The target is an SpoVG family protein from Ignavibacteriota, possibly a single domain of it: MTIERMFPINNENSKVKAFFDIKTQEGIIIKGFKIIEGANGLFASVPSTKAKDDKYYDDVVFPTKEMKDKLNEMALEAYNKNHSEK

The starting binder is a nanobody of 125 residues: QVQLQESGGGLVQAGGSLRLSCAASGHTSSIDAMGWFRQAPGKEREFVGAIILDLGVTSYADSVKDRFTISRDNAKNTVYLEMNNLKPEDTAVYYCAAIAKSGGVLNLRTDMDYWGQGTQVTVSS

Predicted starting complex, target first:
Amino acid sequence: MTIERMFPINNENSKVKAFFDIKTQEGIIIKGFKIIEGANGLFASVPSTKAKDDKYYDDVVFPTKEMKDKLNEMALEAYNKNHSEK
Amino acid sequence: QVQLQESGGGLVQAGGSLRLSCAASGHTSSIDAMGWFRQAPGKEREFVGAIILDLGVTSYADSVKDRFTISRDNAKNTVYLEMNNLKPEDTAVYYCAAIAKSGGVLNLRTDMDYWGQGTQVTVSS
Repeated sequence: MTIERMFPINNENSKVKAFFDIKTQEGIIIKGFKIIEGANGLFASVPSTKAKDDKYYDDVVFPTKEMKDKLNEMALEAYNKNHSEK
Repeated sequence: QVQLQESGGGLVQAGGSLRLSCAASGHTSSIDAMGWFRQAPGKEREFVGAIILDLGVTSYADSVKDRFTISRDNAKNTVYLEMNNLKPEDTAVYYCAAIAKSGGVLNLRTDMDYWGQGTQVTVSS
């Protein structure tokens, strides 16, 4: 699983810091991931859809902590490496 | 391999509105994002805003936020800049720009690969 592309977003009033796509080992490209500034720092957020109840539901699920941690590590490494070069 | 053509520039009174268009041709499937930049006489070219074409996500400079809107028509390979409540300080040559598909980290403000010729927007007081 690798970062296919990432777009940093330079909006001081937004908690969304980047959008990114991943490429799975099988070669599937999944779009719409985000880097979000949370209370405890930056984290990767999966693609989600706003339902009729105004709540967001994940469209992509990483079912284990190990998989979620790998996603976060990969996304933040790419973001921090390129973001610091501004 | 990508060509960009702006249209819709002109003279408008302060408080007025104007809509710019940018049509892409050539290898348009390689384009990840398109954006608008402007350059006033004697000043550096500055970022106005951009859109990630397949996601529809927009980003704007603070100076134009809430007054300018970027939209897309992917079937026509065209993006638009709708400018409202125009001010004399918006007077500039407006350039369309595009990021070609290359993967990796792509900065909407600094990584534009292709540029249009520009269209003049003049806002009179």

The site centres on the target's strand residues E4 to P8 and F19, bordered by loop residues I9 to E12 and K31 and by helical residues A78 and N82. In the starting design, the binder's CDR3 pairs with the backbone of the target's E4 and M6, while CDR1 and CDR2 offer acidic groups to its R5 and K31. Nonpolar side chains from CDR2 and CDR3 meet the target's F7 and F19.

Every structure and outcome here is a computed prediction, not a measurement. Each step alters the baseline, the best design up to that point, and is compared with it. Substitutions are always in the binder, which is numbered sequentially along its chain and not by an antibody scheme.

The first step changes A to F at position 33, V to S at position 105 and R to T at position 109, and the variant scores below the baseline. Originally, A33 in CDR1 grazes the target's F7. In CDR3, V105 rests against the target's M6, P8 and N82, and R109 hydrogen-bonds to the backbone of its N10. The variant cannot be placed reliably, so added bulk, lost nonpolar surface and shortened reach all remain possible causes.

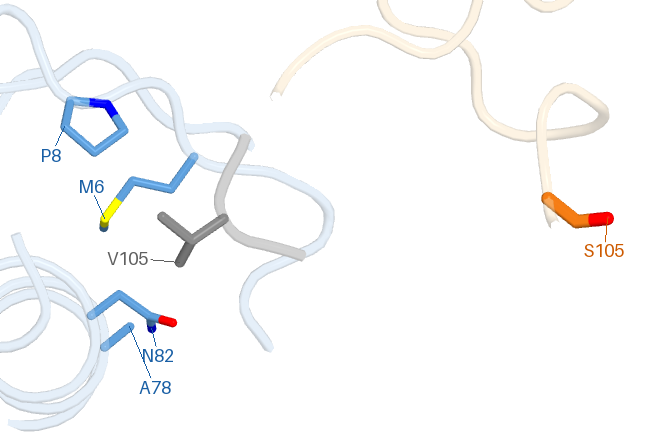
V to S at position 105 near the target's M6, P8, A78 and N82, overlaid on the earlier pose, with the old side chain gray, the new one orange and target residues blue. Only one of the repeated predictions is pictured each time, with dashes for its possible hydrogen bonds; the discussion ignores those that don't recur across predictions.

The next step pairs D to W at position 32 with L to S at position 55. Predicted affinity decreases sharply, and no dependable pose emerges. Tryptophan cannot reproduce the salt bridge from the binder's D32 to the target's R5, and serine offers little of the nonpolar surface that L55, in CDR2, lays against the target's F19. Either change could be responsible.

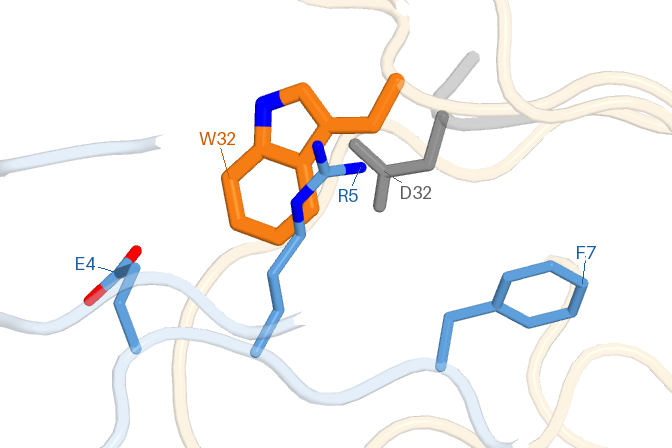
D to W at position 32, with the target's E4, R5 and F7.

On its own, L to T at position 55 gives a much poorer predicted binder, whose placement is uncertain. Threonine is shorter than leucine, branches next to the backbone and carries a hydroxyl. It is probably a poor partner for the aromatic ring of the target's F19.

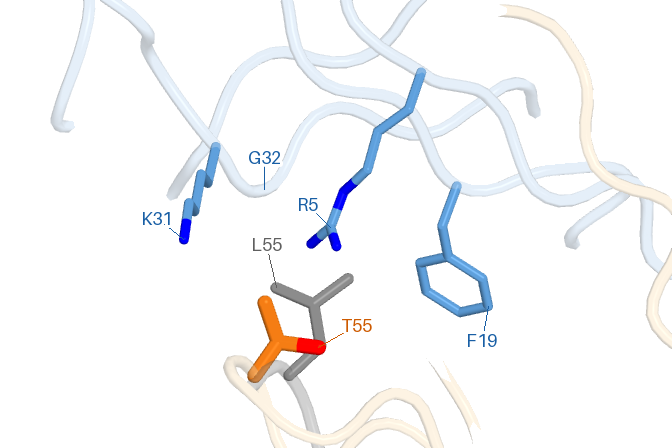
L to T at position 55, with the target's R5, F19 and K31.

A variant combining I to L at position 52, D to S at position 54 and V to L at position 105 scores far below the baseline. It has no trustworthy pose. Serine removes the charge with which the binder's D54 bridges to the target's R5 and K31. The leucines preserve nonpolar character but change the shapes presented to the target's F7 and to its M6, P8 and N82, and the three effects cannot be separated.

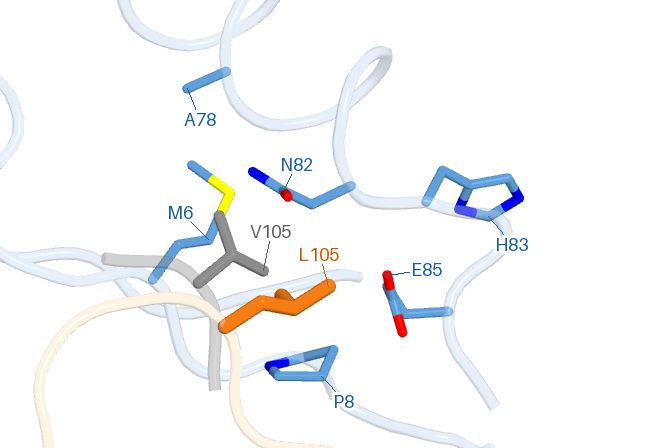
V to L at position 105, with target residues including M6, P8, A78 and N82.

With L to A at position 55, the design underperforms in silico. Alanine still touches the target's F19, and the binder's A33 gains a contact with the target's F7. The loss is milder than with threonine, which suggests that a small nonpolar group is easier to accommodate here than a polar, branched one, although leucine probably covers the ring better than either.

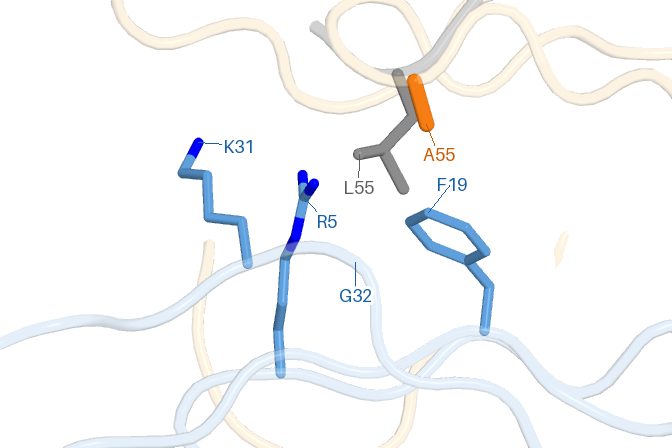
L to A at position 55, with the target's R5, F19 and K31.

Substituting L to D at position 55 and G to S at position 104 lowers predicted affinity steeply and leaves the pose unresolved. Aspartate brings a charge to a position that faces the target's F19. Serine adds a side chain where the binder's G104, in CDR3, forms backbone hydrogen bonds with the target's E4 and M6. Both are plausible liabilities.

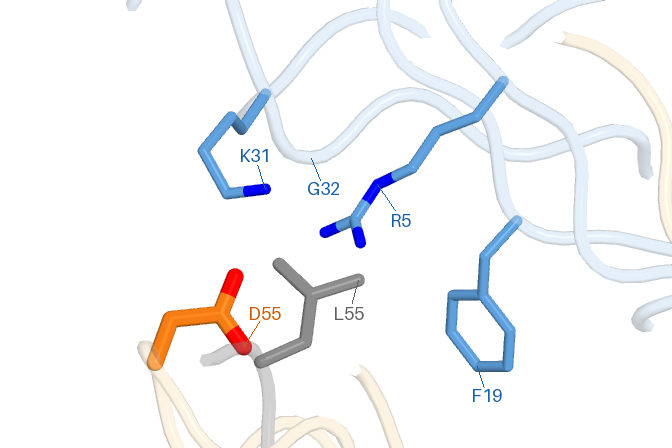
L to D at position 55, with the target's R5, F19 and K31.

The single substitution I to T at position 52 scores far below the baseline. The binder's I52, in CDR2, lies against the target's F7, and threonine keeps its branching while being smaller and more polar. No reliable pose is available, but the result suggests that this contact depends on hydrocarbon surface.

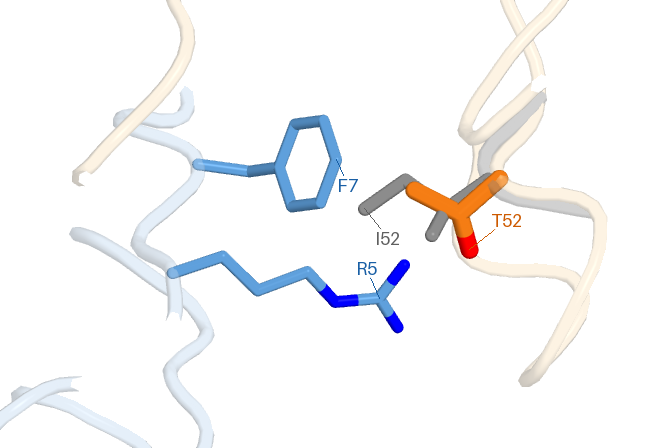
I to T at position 52, overlaid on the earlier pose beside the target's R5 and F7.

Changing D to T at position 54 makes a poorer predicted binder, with no settled placement. The aspartate in CDR2 forms salt bridges with both R5 and K31 of the target. A neutral threonine can form neither, which is the likely cost.

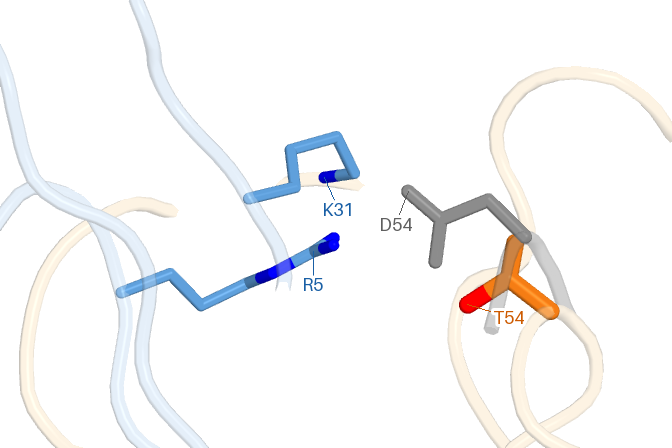
D to T at position 54, with the target's R5 and K31.

The following step makes three substitutions: A to S at position 33, L to N at position 55 and L to Y at position 106. The variant underperforms heavily in silico and cannot be positioned with confidence. Serine and asparagine put polar groups near the target's F7 and F19, respectively. Tyrosine enlarges a CDR3 residue that touches the target's F7 and shares a backbone hydrogen bond with its M6. No one substitution can be singled out.

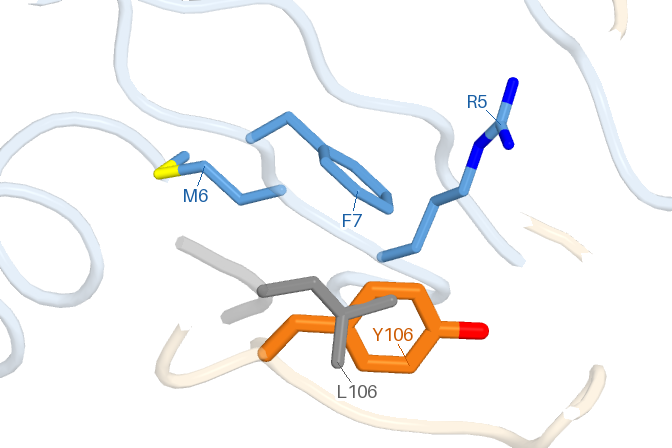
L to Y at position 106, with the target's R5, M6 and F7.

With L to I at position 106 alone, predicted affinity increases. Isoleucine keeps both the backbone hydrogen bond to the target's M6 and the contact with its F7, while the binder's R109 no longer rests against the target's N10. These contacts do not explain the gain. One possibility is that isoleucine, which favors extended backbones, suits a segment paired with a strand. The variant becomes the baseline.

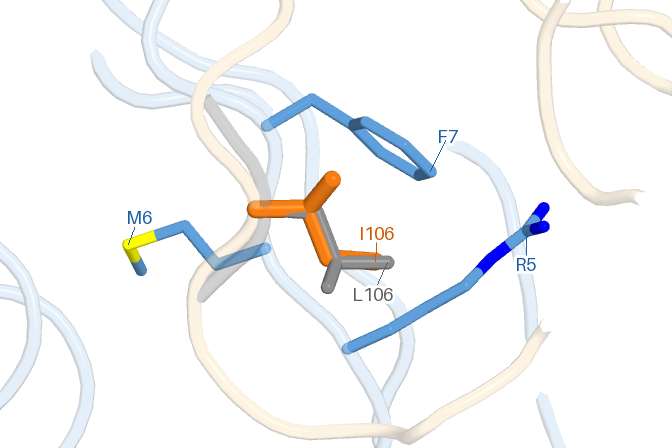
L to I at position 106, with the target's R5, M6 and F7.

Introducing V to Y at position 57, G to I at position 104 and L to Y at position 108 yields a far poorer predicted binder. The binder's V57 meets the target's F19, G104 pairs with the target's backbone, and L108 meets its F7. All three replacements are larger, so crowding is a reasonable inference, but without a credible pose it cannot be located.

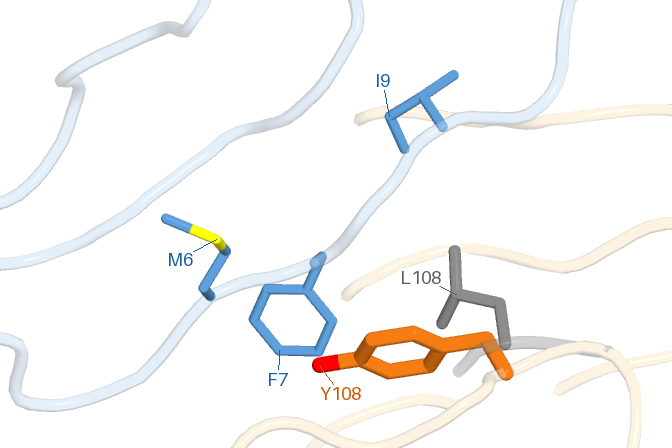
L to Y at position 108, overlaid on the earlier pose beside the target's M6, F7 and I9.

Two CDR2 substitutions, D to E at position 54 and S to T at position 59, together outperform the baseline in silico. Glutamate retains the salt bridges to the target's R5 and K31, and its longer chain also lies against K31. Where serine only brushed the target's I9 and N10, threonine hydrogen-bonds to its N11.

Nearby binder residues engage as well: V57 reaches the target's I9, T58 makes a backbone hydrogen bond with its N11, and framework residue K65 forms a salt bridge with its E12. The gain may come from this broader hold on the target's loop, though neither substitution is tested alone. Both pass into the baseline.

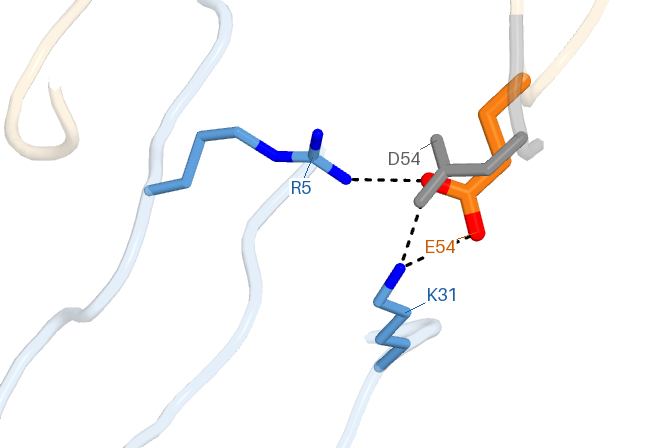
D to E at position 54, with the target's R5 and K31.

Next come D to I at position 32, L to R at position 55 and I to F at position 106, and the variant scores far below the baseline. Its pose is undetermined. The binder gives up a salt bridge to the target's R5 and brings a positive charge toward its F19, near the already basic R5 and K31. It also sets a rigid ring where I106 fits against the target's R5 and F7. Any of these could contribute.

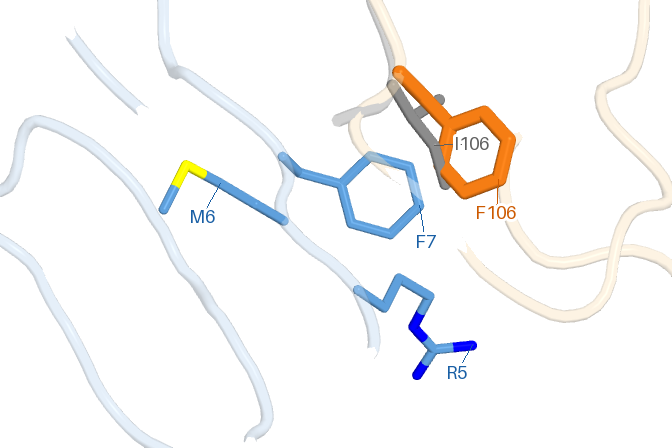
I to F at position 106, with the target's R5, M6 and F7.

The combination of D to S at position 32, S to N at position 102 and G to K at position 103 is a better predicted binder. Serine loses the salt bridge to the target's R5 but stays in contact with its F7. In CDR3, position 102 previously had no steady partner, and asparagine now hydrogen-bonds to the target's R5. Lysine lies against the target's E4, which glycine hardly reached, although no salt bridge appears. The binder's V105 loses a contact with the target's A78.

The charge at position 32 is therefore dispensable in this setting, perhaps because the binder's N102 and E54 both attend to the target's R5. The credit belongs to the set, and all three substitutions are carried forward.

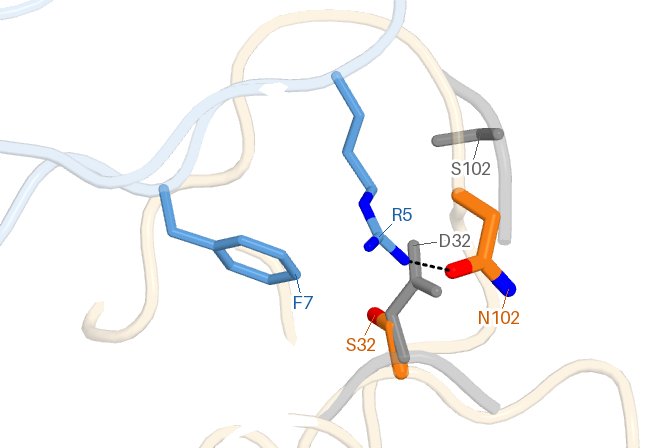
D to S at position 32 and S to N at position 102, with the target's R5 and F7.

Predicted affinity decreases when V to S at position 57 accompanies the reversion K to G at position 103. Serine still touches the target's F19 but loses its I9, and glycine only skims the target's E4 and R5. The binder's V105 regains the target's A78, without making up the difference. Both side chains shrink, so reduced coverage at one or both positions is the likely explanation.

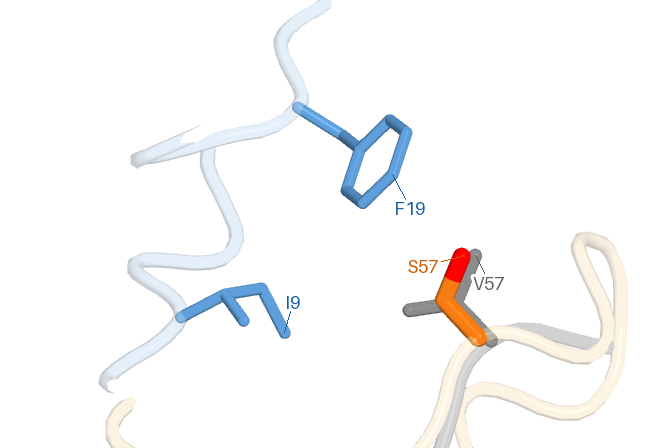
V to S at position 57, with the target's I9 and F19.

A step with V to S at position 57, N to S at position 102 and V to G at position 105 underperforms by a wide margin in silico. No pose can be trusted. The substitutions shorten the hydrogen-bond partner of the target's R5 and strip nonpolar surface from beside its I9 and F19 and its M6, P8 and N82. The losses may well add up.

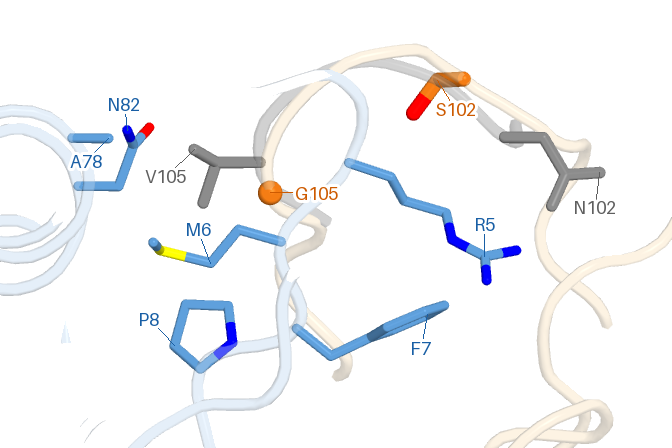
V to G at position 105 and N to S at position 102, overlaid on the earlier pose with target residues including R5, M6, P8 and N82.

The lone substitution G to F at position 104 scores far below the baseline, with no convincing placement. Glycine here hydrogen-bonds through its backbone to the target's E4 and M6. A side chain may obstruct this close approach or disfavor the conformation it needs, a reading consistent with the earlier combinations containing serine or isoleucine at this position.

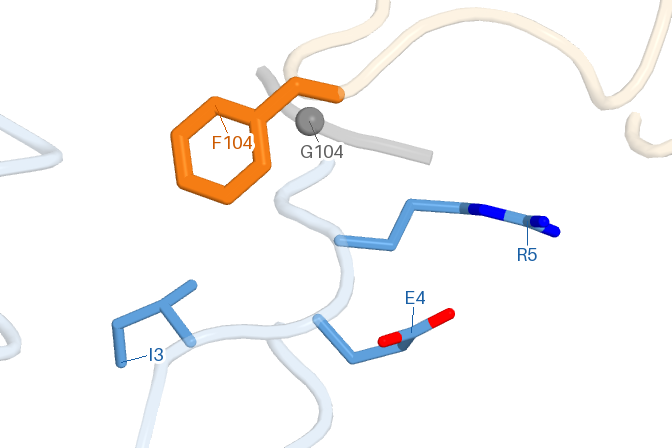
G to F at position 104, with the target's I3, E4 and R5.

The best design overall carries S32, E54, T59, N102, K103 and I106. It is a far better predicted binder than the starting nanobody, and its interface is modelled with confidence: QVQLQESGGGLVQAGGSLRLSCAASGHTSSISAMGWFRQAPGKEREFVGAIILELGVTTYADSVKDRFTISRDNAKNTVYLEMNNLKPEDTAVYYCAAIAKNKGVINLRTDMDYWGQGTQVTVSS

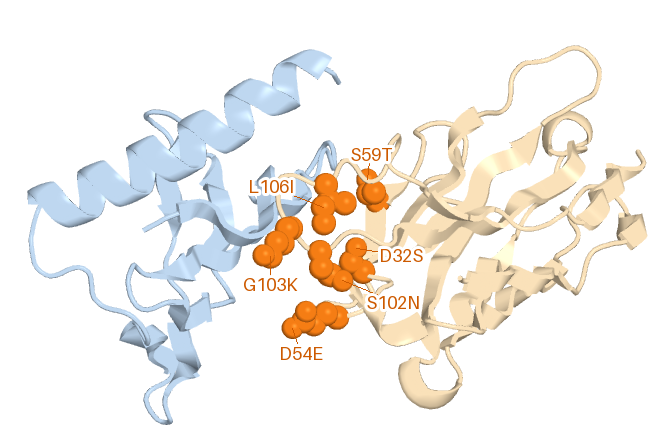
The final complex, with the target pale blue, the binder pale orange and side chains that differ from the start as orange spheres.

For this target, the predictions favor a CDR3 that pairs with the backbone of the target's E4 and M6, using glycine at binder position 104 and isoleucine in preference to leucine at 106. Around this pairing they favor aliphatic side chains. The binder's I52, I106 and L108 meet the target's F7, L55 and V57 cover its F19, and V105 rests on its M6, P8 and N82. Single substitutions support the choices at 52, 55, 104 and 106, whereas the evidence at 57, 105 and 108 comes from contacts and combined changes.

The favored polar contacts begin with an acidic residue at binder position 54, bridging to the target's R5 and K31. Glutamate there, together with T59, accompanies added contacts to the target's I9, N11 and E12. The binder's S32, N102 and K103 are favored as a group, meeting the target's F7, R5 and E4, respectively. The changes to avoid, on these predictions, are polar or smaller side chains at binder positions 52 and 55, loss of the negative charge at 54, and bulk at 104.